Client: The target is 8-oxo-dGTP diphosphatase from Reinekea, with this sequence: MALPAYDVTAAVIERDNKVFCARRAAHKDLAGFWEFPGGKIEPSESFVGCLQRELKEELGIEAKVEKYLMTTTHQYPDKLIRLYVYRVAWLTGELTCSDHDETCWLPVARLRELKWAPADLPILDYLASDSRTTK

The starting nanobody, numbered sequentially along its chain, is: QVQLVESGGGLVQAGGSLRLSCAASGSFDKIPLMGWYRQAPGKQREVVATSTDSGEIVYADSVKGRFTISRDNDKNTVDLQMNNLKPEDTADYYCRAVVLLEDGDPAPYWGQGTQVTVSS

Folding the sequences together gives this model.
């Protein structure tokens, strides 16, 4: 049986040597798990356009995608996630969360204190190996 | 402009082998993801195997142990070695790549497809 597969974007937002983290709200799959915000890419939608749209919809912020960081794939029992990760600059907007019930800013060294969605864990490994984000 | 060109399909006897190749050309920075999909008549297109630019590989359960994906980041190619082929592997095989353009968004591209027919 073919496993459904999704292209999903995620944002690493950095400020003052810390990374923005968001916890999935109770109405979402994996409620209570932390993630880098983003969402599924829709038909005819660019990856950058998707991420900017999702950040505005979910967090109420205007953002600029600055740089592609990495791609990782994760196989859940019922689906395959292909996660495309970007560095994003927060331009304007006051945080208004619709899909997340808690947020925080943590230095890379403390990210593993949170309970992360399994698909997002490789991002933590990537950030730990990138000397720019650990300083 | 990005193009994906597939080769290597054809007719093969059950138990045989084929090697598919896909080459990406055009103006781009890098290719975060390359892989192979297939579509049999009357079925949905399904993932066969994918490889990220960091070397993460995923196979569909139906092909594990028989198919091997390999990627050459210098030549921007992805190959699919298909061994111990079965009639149920008969399909159009498509290369897919997610490409990071030098001045724009990353975007998915598809090849034109190459037919694989496995006779019993």
């Amino acid at each position: 049986m073919a496993l459904p597969a999704y292209d999903v974007t995620a944002a690493v937002i950095e400020r003052d040597n810390k990374v923005f983290c968001a916890r999935r709200a109770a109405h979402k799959d994996l409620a209570g798990f932390w993630e880098f915000p983003g969402g599924k890419i829709e038909p005819s939608e660019s990856f950058v356009g998707c991420l900017q749209r999702e950040l505005k919809e979910e967090l109420g912020i205007e953002a600029k995608v600055e740089k592609y960081l990495m791609t990782t794939t994760h196989q859940y029992p019922d689906k395959l996630i292909r996660l495309y990760v970007y560095r994003v600059a927060w331009l304007t907007g006051e945080l208004t969360c619709s899909d997340h019930d808690e947020t925080c800013w943590l230095p890379v060294a403390r990210l593993r204190e949170l309970k992360w969605a399994p698909a997002d864990l490789p991002i933590l490994d990537y950030l730990a190996s990138d000397s720019r984000t650990t300083k | 402009q990005v193009q994906l060109v597939e080769s290597g399909g054809g007719l093969v006897q059950a138990g045989g082998s084929l090697r598919l190749s896909c080459a990406a050309s055009g103006s781009f920075d890098k290719i975060p993801l390359m892989g192979w999909y297939r579509q049999a008549p009357g079925k949905q297109r399904e993932v066969v195997a994918t490889s990220t630019d960091s070397g993460e590989i995923v196979y569909a359960d139906s092909v594990k142990g028989r198919f091997t994906i390999s990627r050459d980041n210098d030549k921007n190619t992805v190959d699919l070695q298909m061994n111990n082929l079965k009639p149920e592997d008969t399909a159009d095989y498509y290369c897919r790549a997610v490409v990071l353009l030098e001045d724009g968004d990353p975007a998915p591209y598809w090849g034109q497809g190459t037919q694989v027919t496995v006779s019993s």

Consultant: Every structure and binding outcome here comes from prediction, and nothing is measured.

Client: The first trial makes V98L and P106K in CDR3. What happens?

Consultant: The pair is predicted to destabilize the complex greatly. In the starting template, V98 rests on target F47 and Y84, and P106 on target F47 and Y86. The variant has no reliable pose, but extra bulk and a charge may fit this aromatic patch poorly.

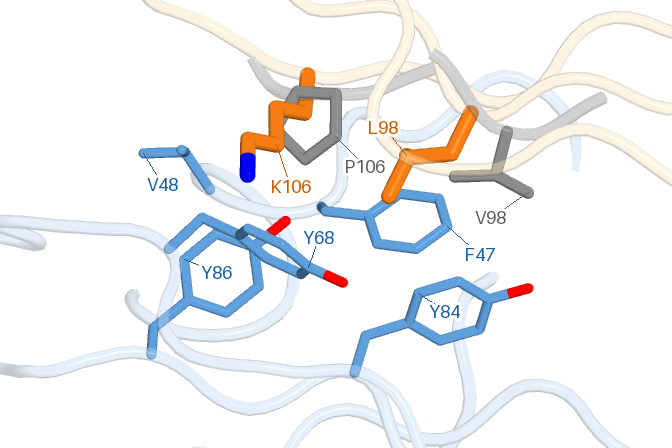
Binder V98L and P106K near target F47, Y84 and Y86, with old side chains gray, new ones orange and target residues blue. In every panel, a dashed line is a polar contact in that particular model; the text goes by what most predictions agree on, which may be fewer bonds.

Client: What about D53I in CDR2 with D105Y in CDR3?

Consultant: These are predicted to destabilize the complex. Binder D53 only grazes target Y68, while D105 lies against target V48. Both acids become larger, more hydrophobic residues, and with no dependable placement for the variant, I cannot say which matters.

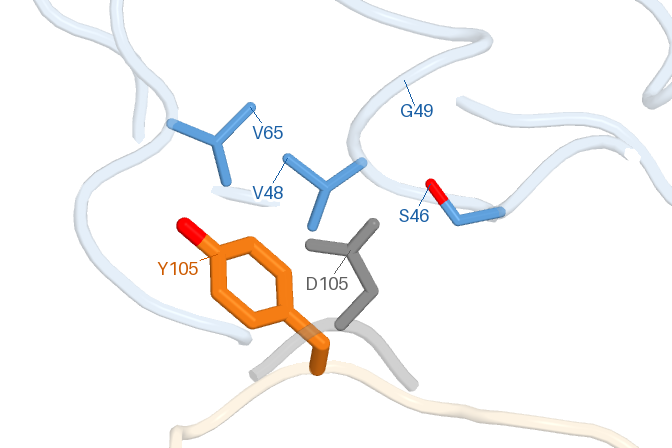
Binder D105Y near target S46, V48 and G49.

Client: How does P108A fare alone, in CDR3?

Consultant: It is predicted to destabilize the complex. The proline ring sits against target F47. The new pose is uncertain, but alanine offers less surface and a freer backbone, so the proline probably contributes packing, loop shape or both.

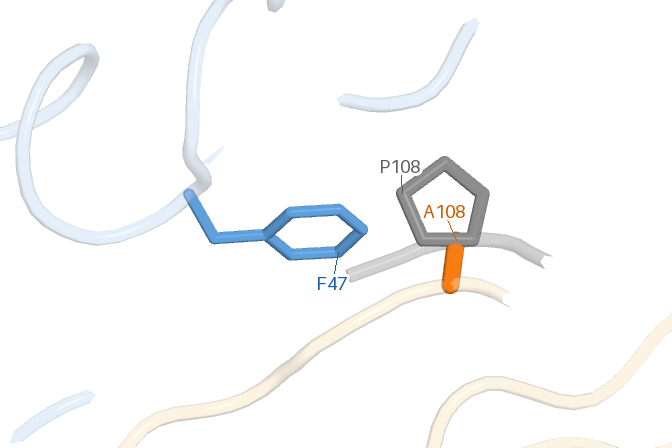
Binder P108A beside target F47.

Client: And P108I together with R96K, also in CDR3?

Consultant: The prediction is again a destabilized complex, with no clear pose. Binder R96 forms a salt bridge with target D7, despite the like charge of target R82 nearby. Lysine keeps the charge but changes its reach and geometry. Isoleucine, like alanine, lacks the ring that meets target F47, so either substitution could be responsible.

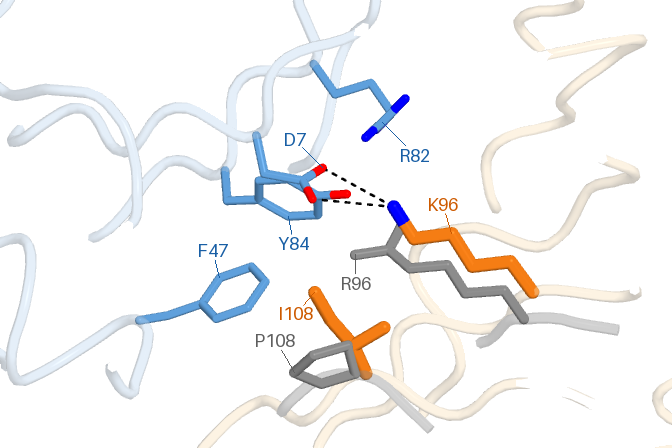
Binder R96K and P108I near target D7, F47, R82 and Y84.

Client: The next trial pairs P32L in CDR1 with E56T in CDR2.

Consultant: Predicted stability stays about level. Leucine leans on target Y68 as proline does. Binder E56 hydrogen-bonds to target T72 and the T73 backbone, which the shorter threonine hardly reaches. Possibly in compensation, binder T52 gains packing on target T72 and a hydrogen bond to the T71 backbone, and binder D53 bonds to target Y68. The starting design remains the template.

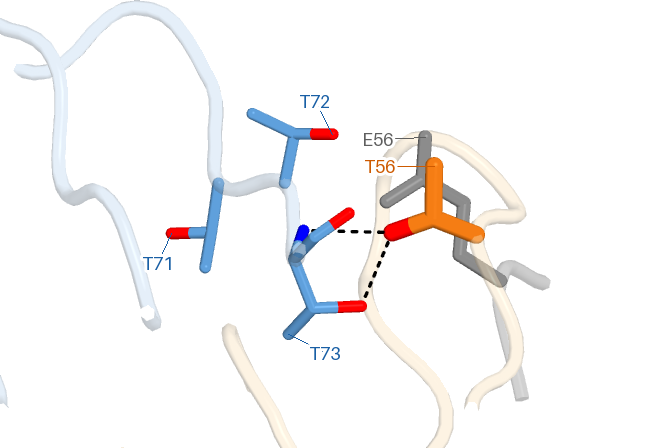
Binder E56T beside target T71, T72 and T73.

Client: What do D105S and A107V do in CDR3?

Consultant: Together they are predicted to destabilize the complex. Serine shortens and neutralizes the side chain lying on target V48, while binder A107 has no consistent target contact to lose. No trustworthy pose emerges, so the cause stays open.

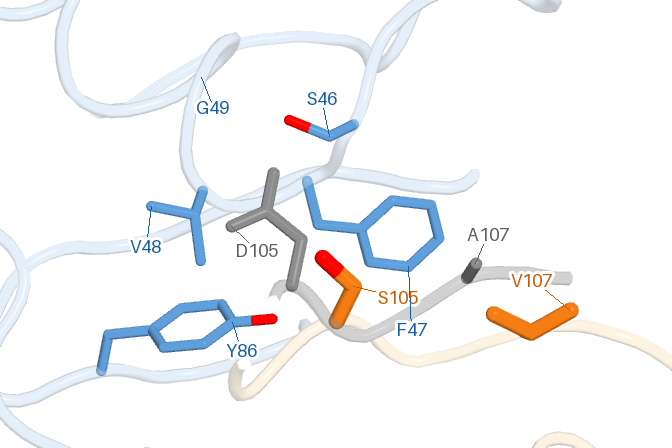
Binder D105S and A107V near target F47, V48 and Y86.

Client: Suppose the binder takes P32N and E56Q.

Consultant: That combination is predicted to destabilize the complex. Asparagine puts a polar group where proline meets target Y68, and glutamine removes the charge from the residue bonding to target T72 and T73. Since leucine is tolerated at binder position 32, lost hydrophobic contact is plausible, though the pose is unresolved.

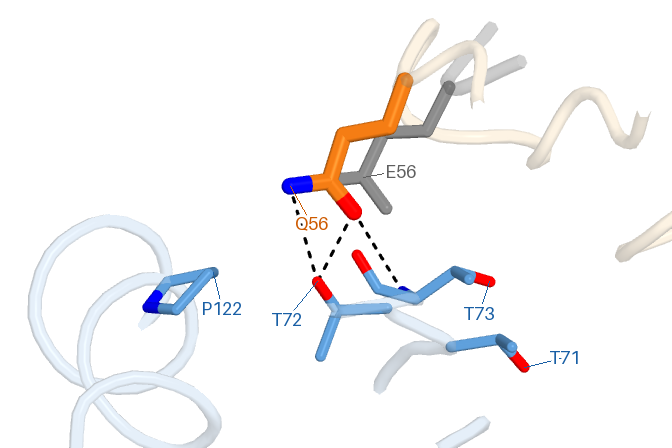
Binder E56Q near target T71, T72 and T73.

Client: How about S54N in CDR2 with D105G?

Consultant: A destabilized complex is predicted, without a credible binding position. Binder S54 just brushes target T71. Glycine removes the side chain that meets target V48 and may loosen CDR3, but the larger asparagine could also be at fault.

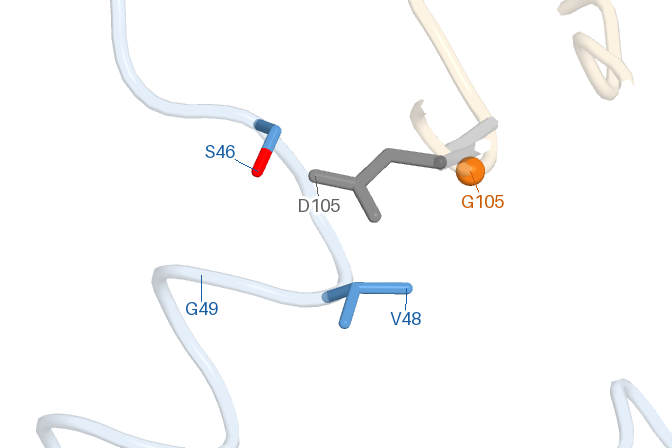
Binder D105G beside target S46, V48 and G49.

Client: And D105G with L33V in CDR1 instead?

Consultant: This too is predicted to destabilize the complex. Binder L33 lies against target R82, and valine may be too short to do so. Both glycine variants lose ground and lack a clear pose, but neither isolates the glycine.

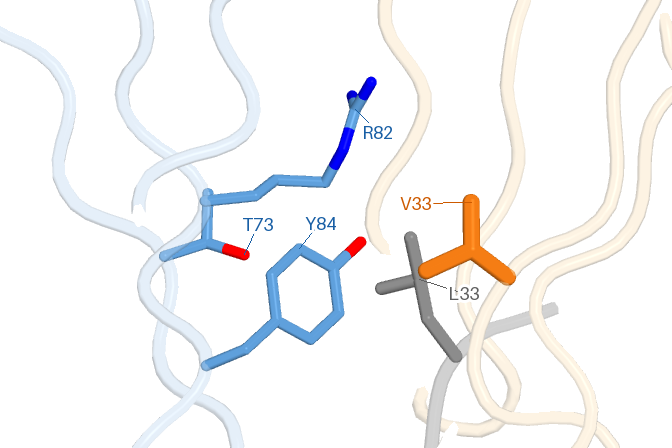
Binder L33V near target T73, R82 and Y84.

Client: What comes of L100V and D105Y, both in CDR3?

Consultant: They are predicted to destabilize the complex severely. Binder L100 packs against target Y68, and D105 against target V48. The loss exceeds that of the earlier D105Y pairing, hinting that leucine's reach matters, although there is no firm pose to confirm it.

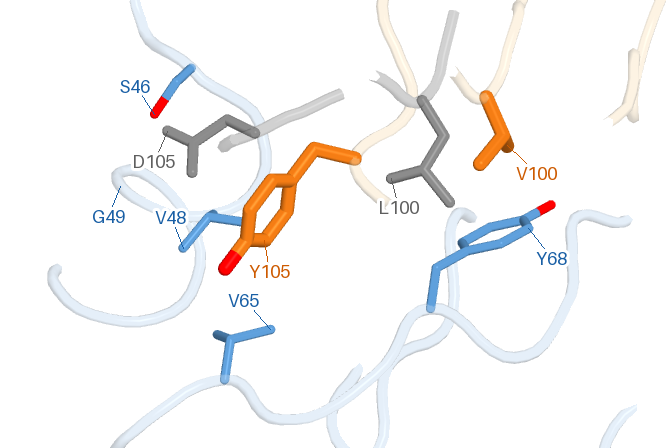
Binder L100V and D105Y near target V48, V65 and Y68.

Client: Next, E56N and I57T in CDR2?

Consultant: This pair is predicted to stabilize the complex and becomes the template. Asparagine gives up glutamate's hydrogen bonds to target T72 and T73, and binder position 57 makes no steady contact either way. Binder T52 gains a hydrogen bond to the target T71 backbone and packing on T72, while binder P32 reaches target Y84. However, binder Y37, R96 and V98 lose their links to target R82, D7 and F47, respectively. The nanobody seems to settle differently, but these trades do not clearly explain the gain.

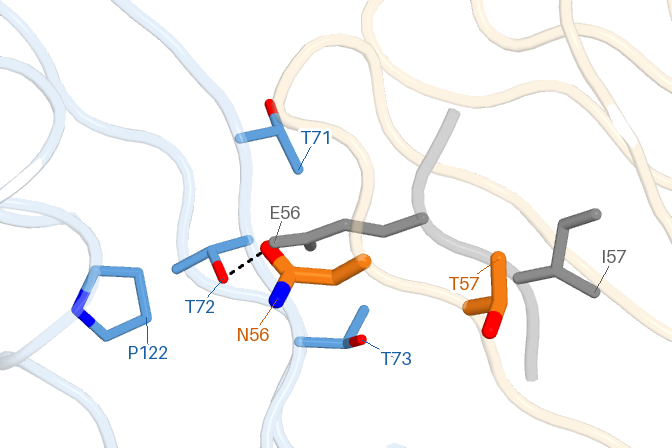
Binder E56N and I57T near target T71, T72 and T73.

Client: On that template, what about S54D and N56R?

Consultant: The complex is predicted to be strongly destabilized, with no convincing pose. Binder S54 now hydrogen-bonds to the target T71 backbone, and N56 skims target T72 and T73. Aspartate lacks serine's hydroxyl donor, and arginine may crowd the strand.

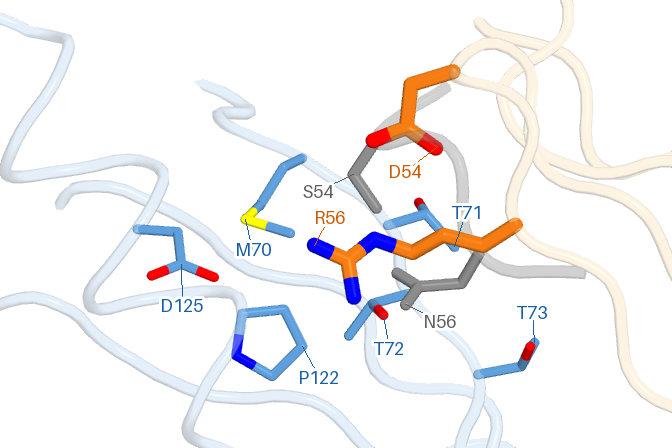
Binder S54D and N56R near target T71, T72, T73 and D125.

Client: What if P32S and T52S are combined?

Consultant: Stability is predicted to be essentially unchanged, so the template stays. Serine 32 keeps contact with target Y68 and trades Y84 for T71, so that binder position need not be hydrophobic. Serine 52 loses packing on target T71 and T72 but retains the backbone hydrogen bond. New contacts from binder L33 to target T71 and R82, and binder V58 to target T73, may offset the loss.

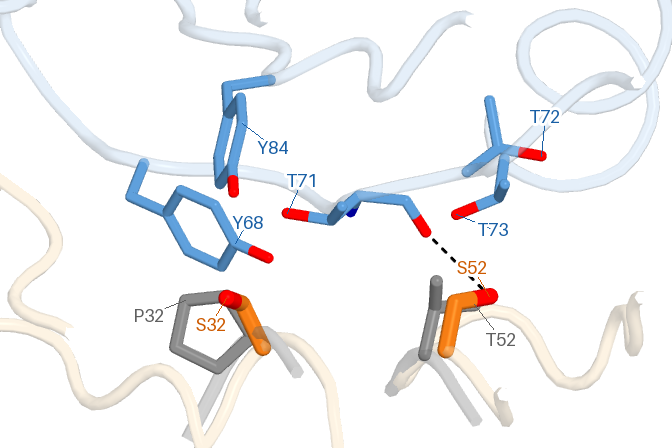
Binder P32S and T52S near target Y68, T71, T72 and Y84.

Client: How do N56F and V58I fare in CDR2?

Consultant: They are predicted to destabilize the complex sharply. Binder V58 sits against target L80, and N56 lies beside the polar target T72 and T73. Both substitutions add hydrophobic bulk, so crowding is possible, but the pose is too uncertain to tell.

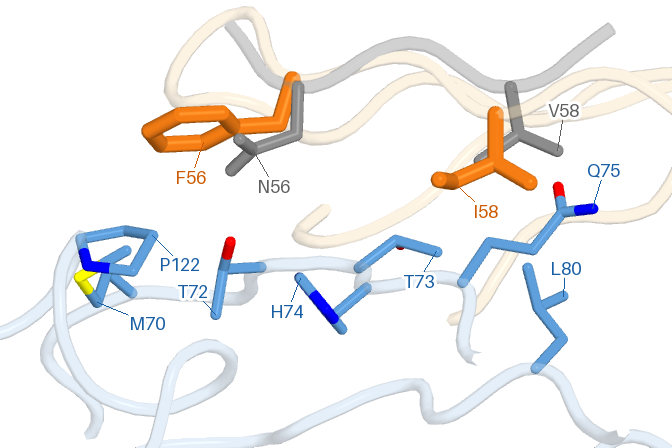
Binder N56F and V58I near target T72, T73 and L80.

Client: And S54R with N56S?

Consultant: Here the prediction is a heavily destabilized complex with no settled pose. Serine is unlikely to crowd target T72 and T73, so suspicion falls on arginine replacing the small hydrogen-bond partner of the target T71 backbone. Every substitution at binder position 54 accompanies a loss, though never alone.

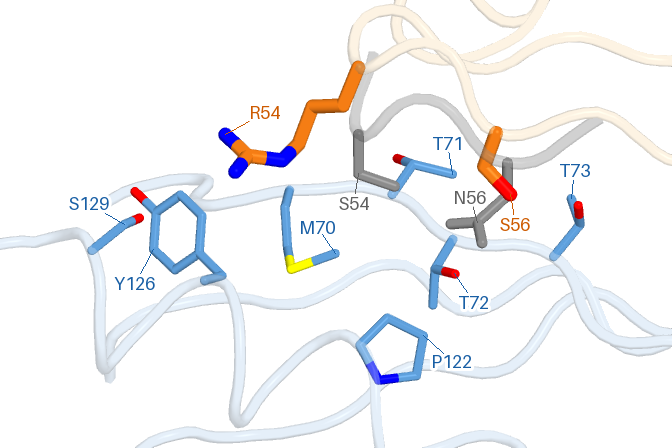
Binder S54R and N56S near target T71, T72 and T73.

Client: What does P106L do by itself in CDR3?

Consultant: It is predicted to stabilize the complex greatly, and it joins the template. Proline here touches only target F47, whereas leucine nestles among target F47, Y68, Y84 and Y86, and its backbone hydrogen-bonds to Y86. Leucine probably fills this aromatic patch better than proline, without the charge of the earlier lysine. Binder L33 and Y37 also engage target R82, and binder E46 meets target A2, while binder P32, T52 and D53 give up some contacts.

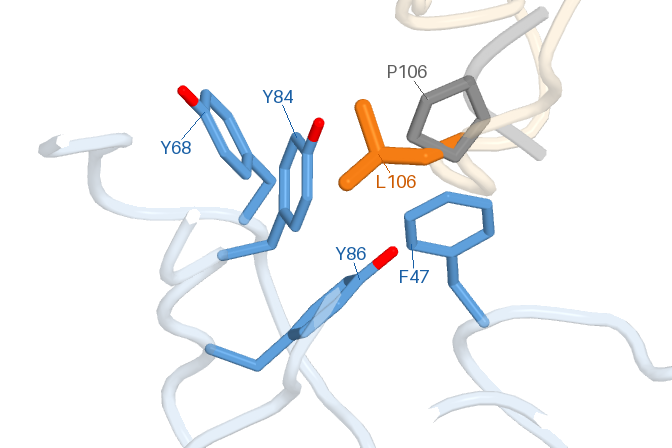
Binder P106L among target F47, Y68, Y84 and Y86.

Client: What about Y59I in CDR2 with D105E?

Consultant: The predicted stability hardly moves, and neither is kept. Either residue at binder position 59 only grazes target Q75. Binder D105 packs on target V48 and hydrogen-bonds to its backbone, while glutamate scarcely touches it. Those contacts therefore look dispensable in this template.

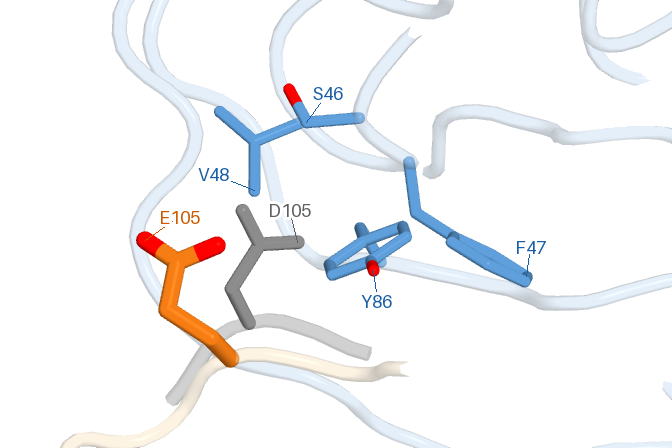
Binder D105E near target S46, F47 and V48.

Client: And N56D in CDR2 with G104P in CDR3?

Consultant: These are predicted to stabilize the complex, and both are kept. Binder G104 hardly meets target Y86, whereas proline packs against target V48, V65, K67 and Y86 and may stiffen the loop. Binder D103 gains contact with target K67 and a hydrogen bond to the Y68 backbone, as binder D105 leaves target V48. At binder position 56, asparagine's hydrogen bonds to target T73 in this template give way to an aspartate bond to T72. The proline's packing is an appealing explanation, but the two effects are not separated.

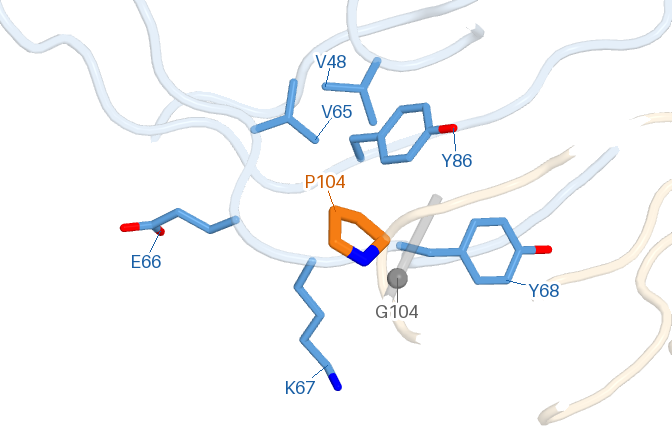
Binder G104P near target V48, V65, K67 and Y86.

Client: Which design is best overall?

Consultant: The one carrying E56D, I57T, G104P and P106L, which is predicted to form a far more stable complex than the start, with a confidently modelled interface: QVQLVESGGGLVQAGGSLRLSCAASGSFDKIPLMGWYRQAPGKQREVVATSTDSGDTVYADSVKGRFTISRDNDKNTVDLQMNNLKPEDTADYYCRAVVLLEDPDLAPYWGQGTQVTVSS

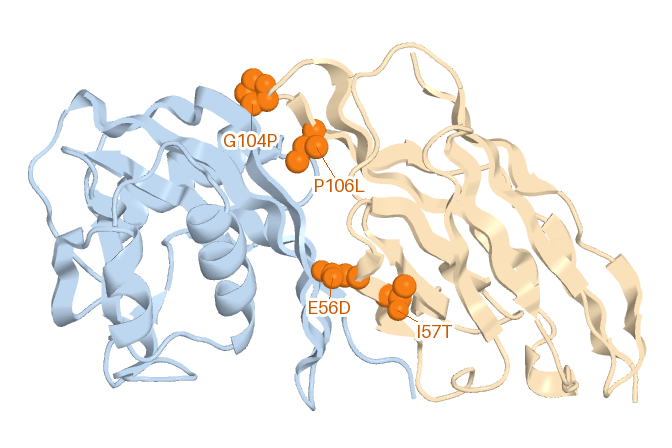
The final complex, with the target pale blue, the binder pale orange and side chains differing from the start as orange spheres.

Client: So what does this target want from a binder?

Consultant: The predictions favor hydrophobic CDR3 side chains over target F47, Y68, Y84 and Y86. Binder L106 and P108 have the clearest support, each from a single substitution. Binder V98 and L100 flank them, and P104 extends the packing to target V48 and V65.

Around that core, the model pairs binder R96 with target D7 and binder D103 with target K67 in salt bridges. Binder L33 and Y37 meet target R82, and V58 covers target L80. Along target T71 to T73, the predictions favor compact polar residues, such as binder S54 and D56, while binder positions 32 and 59 allow some variety.

They argue against removing proline 108. More tentatively, since the evidence comes from pairs, avoid lysine at binder position 106, shortening L33 or L100, and bulky side chains at 54 or 56.